# Shaping an antibody to a helical face of a YgaB family protein

How can a binder cover a greasy patch without stranding the charges around it? The site on this target, a YgaB family protein from Bacillus alveayuensis, is mostly helical and mixes nonpolar side chains with glutamates, glutamines and an arginine. Burying the nonpolar surface is generally favorable, but polar groups stripped of water need new partners.

Target sequence: MQSRFDQLVREQLATMEKLLFIQGEMERCQQLQTLLQDDEMIQEVESQISEMRQQLHNIQKTFERQTEEVIKTYQLEHI

Starting antibody Fv: VH: EVQLVESGGGLVKPGGSLKLSCAASGFFFTSYGMSWVRQTPEKRLEWVAMIRLDGDKQYYPDSVKGRFTISRDNAKNTLYLQMSSLRSEDTAMYYCARDFVVNLFDYWGQGTLVTVSA VL: DIQMTQSPASQSASLGESVTITCLASQTINLLLAWYQQKPGKSPQLLIYAADKLEDGVPSRFSGSGSGTKFSFKISSLQAEDFVSYYCQQRNIRSATFGGGTKLEIK

Co-folded model of the target and the binder:
Amino acid sequence: MQSRFDQLVREQLATMEKLLFIQGEMERCQQLQTLLQDDEMIQEVESQISEMRQQLHNIQKTFERQTEEVIKTYQLEHI
Amino acid sequence: EVQLVESGGGLVKPGGSLKLSCAASGFFFTSYGMSWVRQTPEKRLEWVAMIRLDGDKQYYPDSVKGRFTISRDNAKNTLYLQMSSLRSEDTAMYYCARDFVVNLFDYWGQGTLVTVSA
Amino acid sequence: DIQMTQSPASQSASLGESVTITCLASQTINLLLAWYQQKPGKSPQLLIYAADKLEDGVPSRFSGSGSGTKFSFKISSLQAEDFVSYYCQQRNIRSATFGGGTKLEIK
Repeated sequence: MQSRFDQLVREQLATMEKLLFIQGEMERCQQLQTLLQDDEMIQEVESQISEMRQQLHNIQKTFERQTEEVIKTYQLEHI
Repeated sequence: EVQLVESGGGLVKPGGSLKLSCAASGFFFTSYGMSWVRQTPEKRLEWVAMIRLDGDKQYYPDSVKGRFTISRDNAKNTLYLQMSSLRSEDTAMYYCARDFVVNLFDYWGQGTLVTVSA
Repeated sequence: DIQMTQSPASQSASLGESVTITCLASQTINLLLAWYQQKPGKSPQLLIYAADKLEDGVPSRFSGSGSGTKFSFKISSLQAEDFVSYYCQQRNIRSATFGGGTKLEIK
């Protein structure tokens, strides 16, 4: 019922949803960080933001790879 | 979607021990600190433990310090609470909670009941 | 430790009315205050953080205000589903202290 192209597009969409989710979470952390005065709390939030940046970088790489696969599969199925 | 599912509650005699578990899914577990929060029969909410996202530091209120140990297994997306030297005042519903930004609890599990009675 | 004194413990109101709940901190907590809702048989749900910021998906009839030691939580135009319990919470890496709670009851 589902083509390989349709499956790859759905996987790419799920990756985009994760990307948007972590970007929003990171922005919320950055906003809240401006309200903190305790050095230990500030350091914990900095570690959290750093981990989120690493996750975001990994998701971006996955999205780029999926985009290449979607383009290649579309070209093969529509030649 | 974020899900936190606690287990391991039950009936325990005073002085006994119990280990609670919380299975996490729907988010990058390694990006968040985690906490346990309990609700007493009188409906009072009490934070009881927090662990940092990498697990290297833990925090406890004086009421449970030395008796409770929070830990996490980031490979299994699981949070734990080891309770020992349990007292009747430890009777409560125990919730697993995600720390969005240090002790801001944006997602909670459904809870697991711990009853300490002779 | 920081003590949170929440009042009232119980409040009656009618549909469409407004109510205000207060929390007093024993020392300044600046803006580090959250408000939670708890429906019977359910876990608490975050409504408001940083004293006045609504969590995503929370209806605009809920609002918070205050700073330092005195904080207020207001529900405007009460709906049937709002007649449940509410808690304030201060936060700190070393502690989190909740208020005693307010049960909101329909007249």

Nothing here comes from an assay: all structures and effects on binding are model predictions. H: and L: mark the antibody's heavy and light chains, residues without a prefix belong to the target, and numbering runs sequentially along each chain. Each trial alters the parent sequence, the best design so far, and is compared with it.

## Trial 1

Problem: Is the H:Val101Leu/H:Val102Gly variant predicted to bind worse than the parent sequence?

Solution: Yes, worse. In the parent's CDR-H3, H:Val101 lies against Cys29 and Leu32, and H:Val102 against Met41 and Glu44. The variant cannot be placed reliably. Leucine may crowd the first site while glycine empties the second, but their effects cannot be separated. Both valines stay.

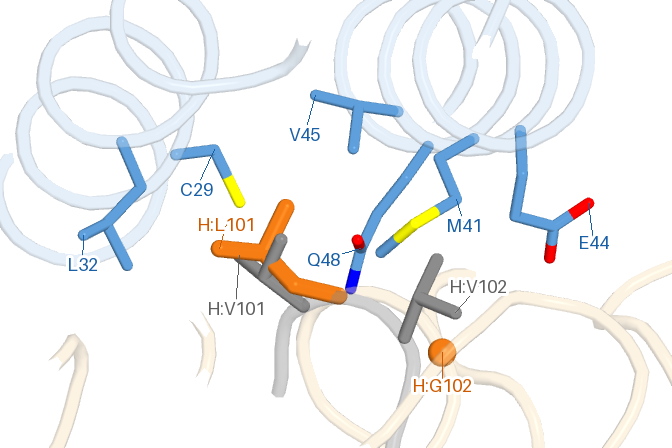
H:Val101Leu/H:Val102Gly, with old side chains gray, new ones orange, and target residues Cys29, Leu32, Met41, Glu44, Val45 and Gln48 blue. Here and below, any dashes link polar atoms that lie close in one sampled model; some don't hold up in repeat predictions, and the text doesn't count them.

## Trial 2

Problem: Which better describes H:Thr30Gln/L:Tyr49Glu: a stronger predicted binder than the parent sequence, or a weaker one?

Solution: A weaker one. H:Thr30 hydrogen-bonds to Glu51, whereas glutamine finds no lasting partner. Framework position L:49 trades packing against Leu32 for a salt bridge to Arg28. Packing elsewhere is reshuffled, and H:Phe100 also loses Leu32. The new ion pair apparently does not repay the losses, and neither substitution is kept.

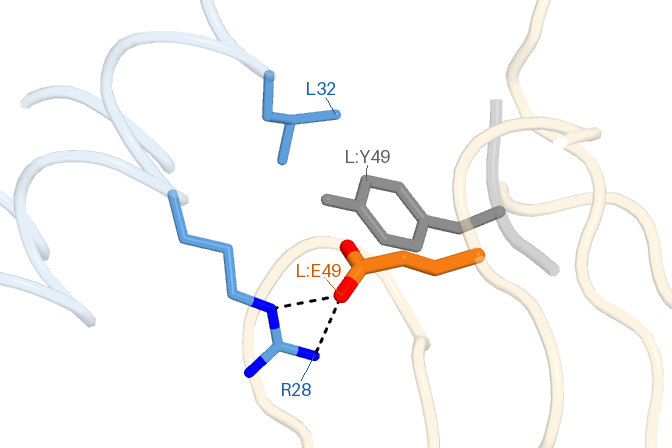
L:Tyr49Glu with target Arg28 and Leu32.

## Trial 3

Problem: Is H:Val101Ser/L:Arg94Phe deleterious to predicted binding?

Solution: Yes, severely. Serine puts a small polar group where valine meets Cys29 and Leu32, and phenylalanine cannot reproduce the salt bridge from L:Arg94 to Glu40. Either loss could matter, though the variant yields no dependable structure to check. The parent sequence stands.

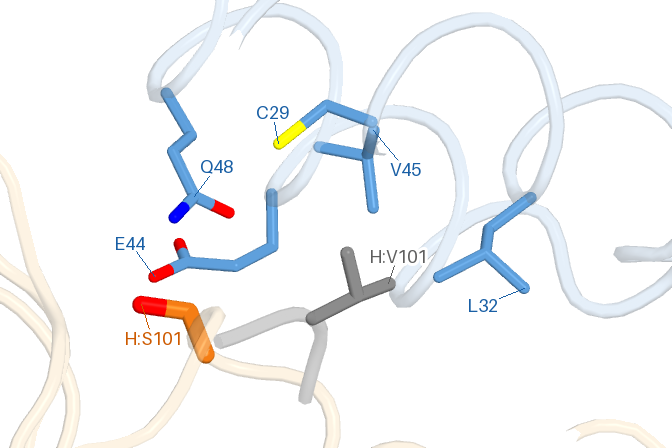
H:Val101Ser overlaid on the parent's pose, with target Cys29, Leu32, Glu44, Val45 and Gln48.

## Trial 4

Problem: What is the expected binding outcome of H:Phe28Leu/H:Ser31Lys?

Solution: Probably much diminished binding. In CDR-H1, H:Phe28 covers Ile22, Gln55 and Ile59, while the H:Ser31 backbone hydrogen-bonds to Gln48. Leucine offers less surface, and lysine may be too long to fit, however well its charge suits an acidic site. The variant's placement is too uncertain to confirm either idea, and it is dropped.

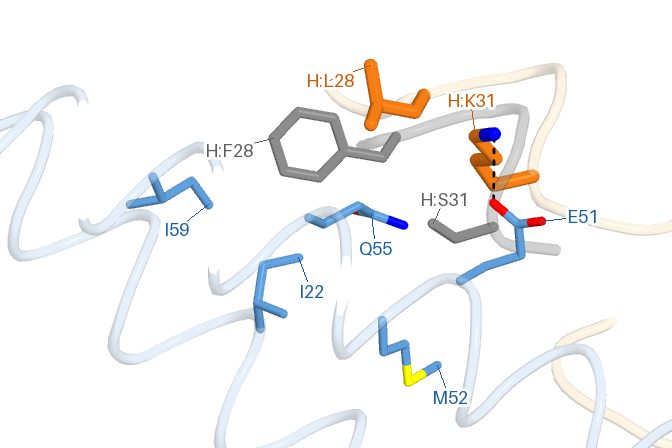
H:Phe28Leu/H:Ser31Lys with target Ile22, Glu51, Met52, Gln55 and Ile59.

## Trial 5

Problem: What consequence does H:Ser31Ala/L:Asn92Tyr have for binding?

Solution: Predicted binding becomes stronger. H:Ala31 keeps the backbone bond to Gln48 and adds packing against Glu51. In CDR-L3, asparagine only grazes Met41, but the longer tyrosine hydrogen-bonds to Gln37 in the target's loop. L:Leu32 also gains Leu35 and L:Arg94 pairs with Glu44, although L:Ile93 loosens from Glu40 and Met41. Either substitution could supply the benefit, and both enter the parent sequence.

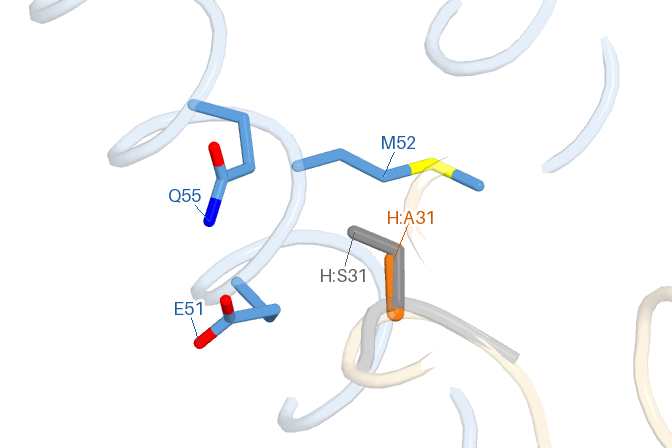
H:Ser31Ala with target Glu51, Met52 and Gln55.

## Trial 6

Problem: Does H:Tyr32Ala/H:Tyr59Lys give the target a stronger partner than the parent sequence?

Solution: No, a far weaker one is predicted. H:Tyr32 hydrogen-bonds to Glu25 and rests against Met52, while H:Tyr59 hydrogen-bonds to Glu40. Neither replacement holds a steady contact. The antibody shifts, bringing H:Phe28 to Lys18 and breaking the CDR-H1 bonds to Gln48 and Glu51. At least one tyrosine seems to help position the binder, and both stay.

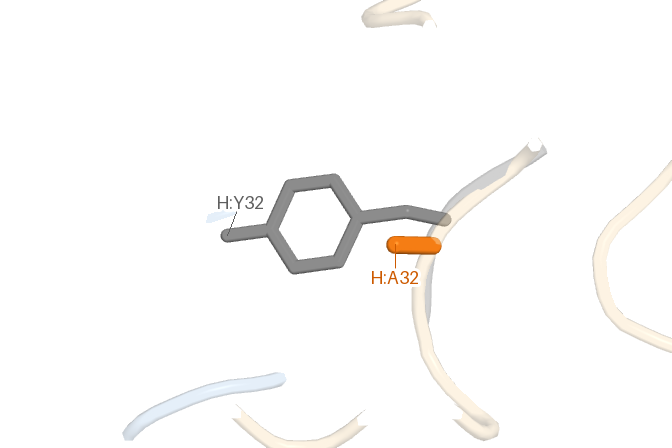
H:Tyr32Ala, with the parent overlaid on the variant's pose and no target residue near enough to draw.

## Trial 7

Problem: Is the H:Arg52Asn/L:Tyr92Phe variant predicted to bind worse than the parent sequence?

Solution: Yes, far worse. H:Arg52 forms salt bridges to Glu40 and Glu44, which neutral asparagine cannot make. Phenylalanine keeps the ring of L:Tyr92 but lacks a hydroxyl to offer Gln37. With no trustworthy pose for the variant, the cost cannot be assigned to either change. The pair is discarded.

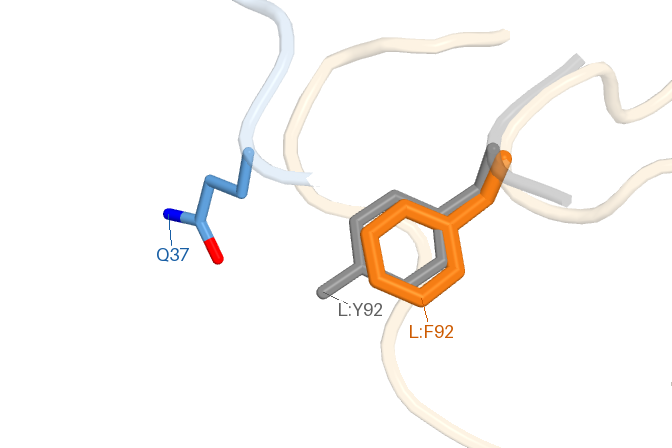
L:Tyr92Phe overlaid on the parent's pose, with target Gln37.

## Trial 8

Problem: Is H:Arg52Tyr/H:Val101His better described as a stronger or a weaker binder than the parent sequence?

Solution: A much weaker one, by prediction. The parent's H:Val101 nestles among Cys29, Leu32 and Val45, its backbone bonded to Gln48. In the variant the antibody moves: both new rings meet Asn58, and histidine also touches Ile59 and hydrogen-bonds to Thr62. The CDR-H1 bonds to Glu25 and Gln48 disappear. A polar ring may fit the valine's niche poorly, though the arginine's salt bridges are lost too. Neither substitution is kept.

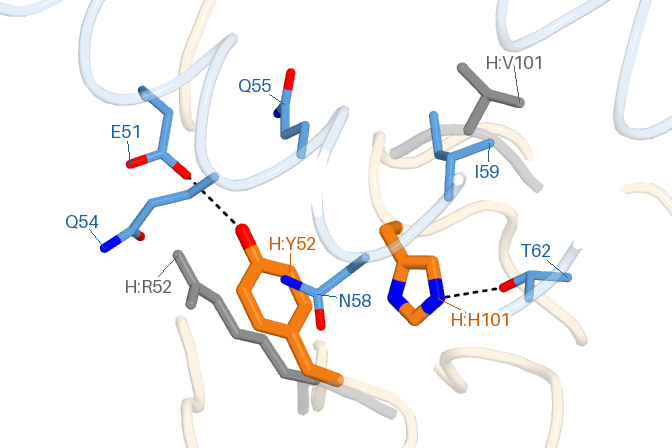
H:Arg52Tyr/H:Val101His, with the parent overlaid on the variant's pose and target residues including Asn58, Ile59 and Thr62.

## Trial 9

Problem: Is H:Tyr32Leu/H:Arg52Val deleterious to binding?

Solution: Yes, the predicted harm is large. H:Val52 has no stable partner, and H:Leu32 meets Phe21 instead of Glu25 and Met52. As the pose changes, H:Phe28 leaves Gln55 and Ile59 for Glu17, Lys18 and Phe21. Together with trial 6, this suggests that H:Tyr32 helps hold the antibody in register. The parent sequence is retained.

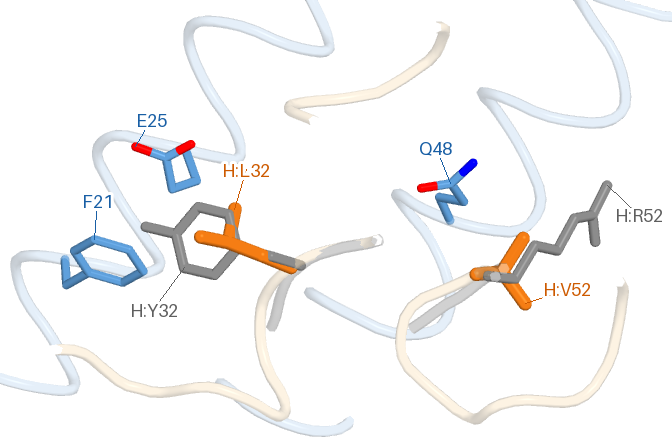
H:Tyr32Leu/H:Arg52Val, with the parent overlaid on the variant's pose and target Phe21, Glu25 and Gln48.

## Trial 10

Problem: What binding outcome is expected from H:Leu53Ile/H:Val101Phe?

Solution: Probably greatly diminished binding. H:Leu53 lies against Ser47 and Glu51, and isoleucine moves its branch point closer to the backbone. Phenylalanine adds considerable bulk beside Cys29, Leu32 and Val45. A shape mismatch is plausible, but no convincing bound arrangement emerges to show one. Neither change is carried forward.

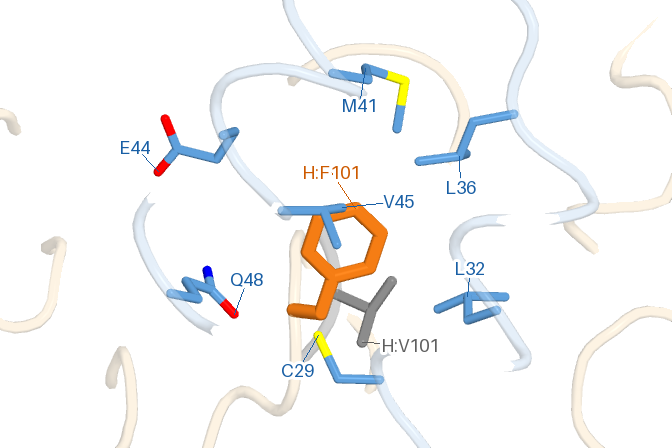
H:Val101Phe with target residues including Cys29, Leu32, Val45 and Gln48.

## Trial 11

Problem: What consequence does L:Leu32His/L:Tyr92Leu have for binding?

Solution: Computed binding becomes weaker. L:Leu32 contacts Leu35 and Leu36, while histidine retains only Leu36. L:Leu92 loses the hydrogen bond to Gln37 and merely brushes Met41. As in trial 7, removing the tyrosine hydroxyl accompanies a decline, though reduced nonpolar packing may contribute. The parent sequence stands.

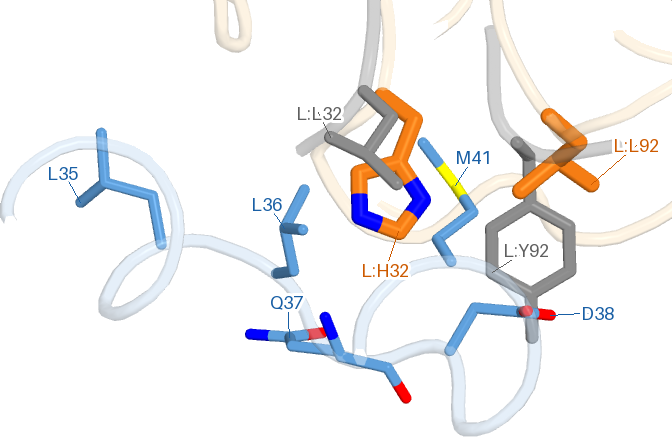
L:Leu32His/L:Tyr92Leu, with the parent overlaid on the variant's pose and target Leu35, Leu36, Gln37, Asp38 and Met41.

## Trial 12

Problem: Does H:Arg52Ser/L:Ile93Thr give the target a stronger partner than the parent sequence?

Solution: No, a roughly equivalent one is predicted. Serine gives up the salt bridges to Glu40 and Glu44, and H:Lys57 loses Glu40. In possible compensation, H:Tyr59 hydrogen-bonds to Glu44 and H:Leu53 reaches Gln48. Position L:93 only skims Met41 with either side chain. H:Arg52 is thus replaceable here, which casts suspicion on its companion substitutions in trials 7 to 9. The parent sequence is unchanged.

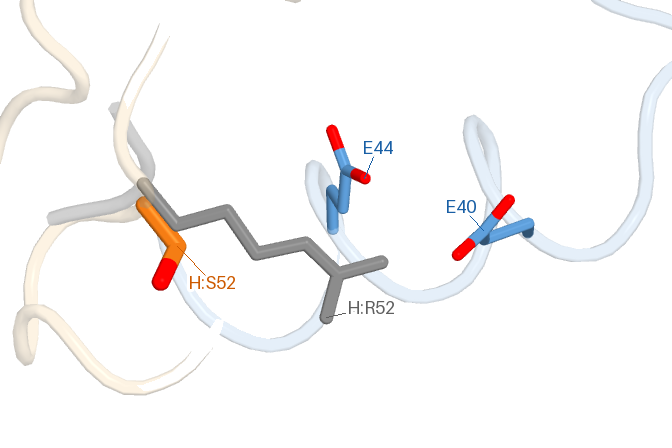
H:Arg52Ser with target Glu40 and Glu44.

## Trial 13

Problem: Is the L:Glu55Trp/L:Arg91Leu variant worse at binding than the parent sequence?

Solution: No, they are predicted to be comparable. Tryptophan packs against Arg28 in place of the glutamate's salt bridge, and neighboring L:Asp56 takes up the ion pairing, which may explain the tolerance. Position L:91 exchanges a marginal contact with Leu36 for an equally faint one with Met41. Neither substitution is adopted.

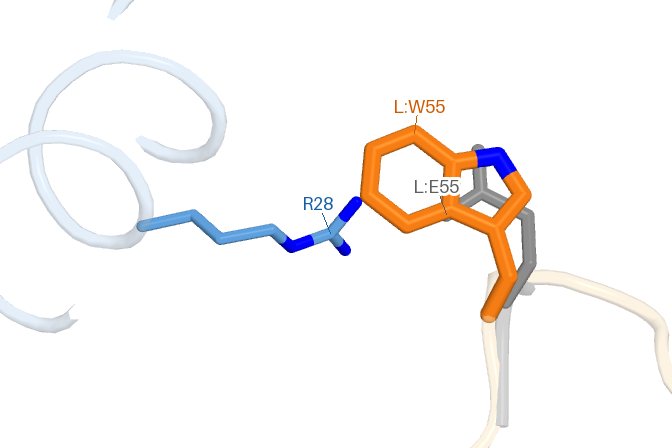
L:Glu55Trp with target Arg28.

## Trial 14

Problem: Which better describes H:Arg52Gly/H:Val101Phe: a stronger predicted binder than the parent sequence, or a weaker one?

Solution: A far weaker one. Glycine forfeits the arginine's salt bridges and may loosen CDR-H2. H:Phe101 reaches Leu32, Gln33, Leu36 and Val45 but lacks the valine's Cys29 contact and backbone bond to Gln48, while H:Phe100 loses Leu32. Read with trial 10, this suggests that the ring is too large to seat the loop as valine does. The variant is dropped.

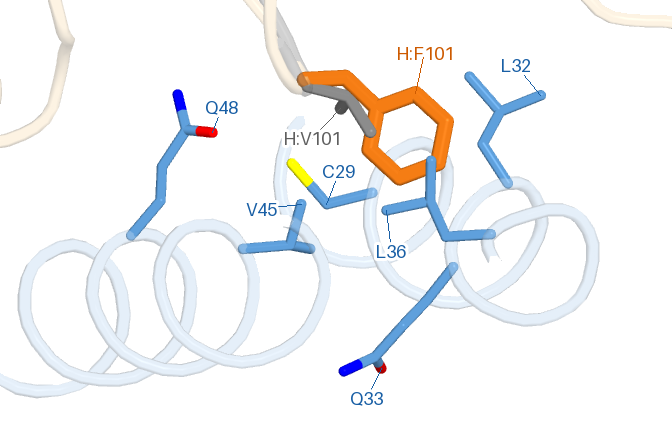
H:Val101Phe with target Cys29, Leu32, Gln33, Leu36, Val45 and Gln48.

## Trial 15

Problem: Is L:Leu32Trp/L:Tyr49Met deleterious to modelled binding?

Solution: Yes, strongly. Yet L:Trp32 still meets Leu35 and Leu36, and L:Met49 still meets the target's Leu32, so the contacts do not explain the decline. The parent sequence keeps its leucine and tyrosine.

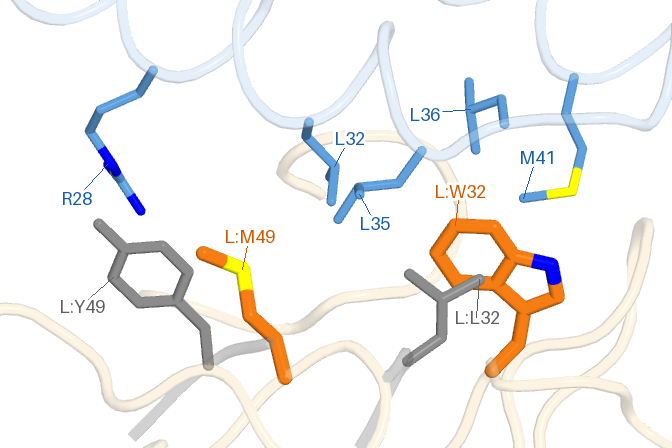
L:Leu32Trp/L:Tyr49Met with target Arg28, Leu32, Leu35, Leu36 and Met41.

## Trial 16

Problem: What is the expected binding outcome of H:Tyr59Phe/L:Ile93Val?

Solution: Probably little changed. H:Phe59 lies against Glu40 in place of the tyrosine's hydrogen bond, and L:Val93, like isoleucine, scarcely reaches Met41. This hydroxyl appears dispensable when the ring remains. The parent sequence stays as it is.

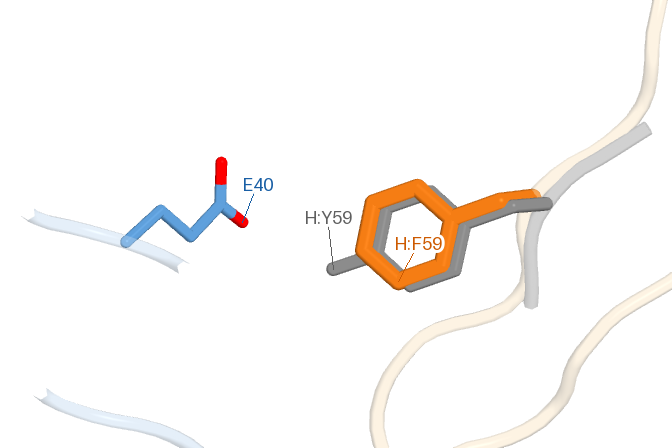
H:Tyr59Phe with target Glu40.

## Trial 17

Problem: What consequence does H:Asp56Asn/H:Asp99Gly have for binding?

Solution: Binding is predicted to become stronger. Direct contacts say little: before and after, H:56 has no consistent partner and H:99 only grazes Gln48. Nearby, H:Val101 gains Leu36. Removing negative charges may ease repulsion from this glutamate-rich surface, and glycine may let CDR-H3 settle differently. Neither substitution is tested alone, and both are kept.

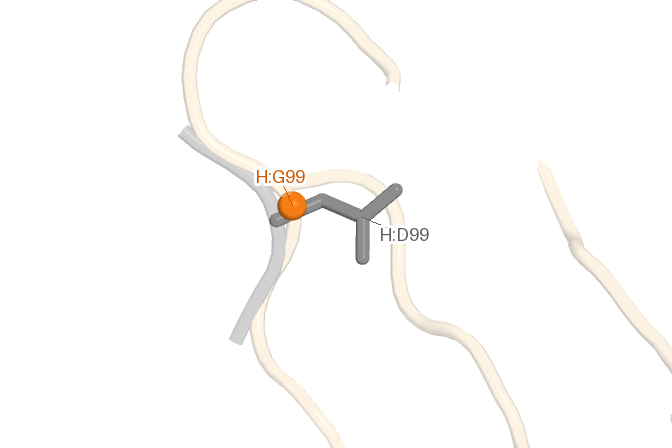
H:Asp99Gly, with no target residue near enough to draw.

## The resulting design

The best design carries H:Ser31Ala/H:Asp56Asn/H:Asp99Gly/L:Asn92Tyr. It is predicted to bind far better than the starting antibody, with moderate confidence in the modelled interface.

Final sequence: VH: EVQLVESGGGLVKPGGSLKLSCAASGFFFTAYGMSWVRQTPEKRLEWVAMIRLDGNKQYYPDSVKGRFTISRDNAKNTLYLQMSSLRSEDTAMYYCARGFVVNLFDYWGQGTLVTVSA VL: DIQMTQSPASQSASLGESVTITCLASQTINLLLAWYQQKPGKSPQLLIYAADKLEDGVPSRFSGSGSGTKFSFKISSLQAEDFVSYYCQQRYIRSATFGGGTKLEIK

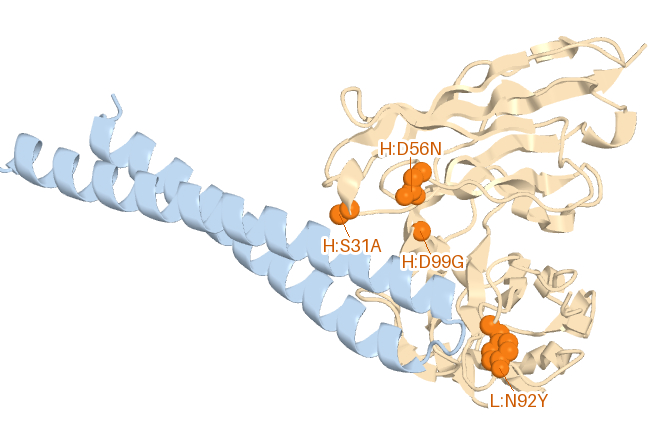
The final complex, with the target pale blue, the binder pale orange, and side chains that differ from the start as orange spheres.

## What this target wants

At the center, the predictions favor a nonpolar CDR-H3 tip: H:Phe100 against Arg28, Cys29 and Leu32, H:Val102 against Met41 and Glu44, and compact H:Val101 between them, its backbone bonded to Gln48. Every variant with a larger or more polar residue at H:101 fares worse, although each carries a second substitution.

Around this core, they favor aromatic H:Phe28 over Ile22 and Ile59, H:Thr30 bonded to Glu51, a small residue at H:31, and tyrosines at H:32 and L:92 to hydrogen-bond with Glu25 and Gln37. L:Leu32 and L:Tyr49 appear best left against the target's leucines. These preferences, too, are inferred from paired changes.

Electrostatically, the favored design sheds the aspartates at H:56 and H:99 while keeping H:Arg98 opposite Glu25 and basic residues opposite Glu40 and Glu44. Some polar contacts are negotiable, since variants with serine at H:52, phenylalanine at H:59 or tryptophan at L:55 hold roughly level. The changes the predictions discourage are resizing the central valines, stripping the hydroxyl-bearing rings from H:32 or L:92, and giving up established contacts merely to add bulk or a salt bridge.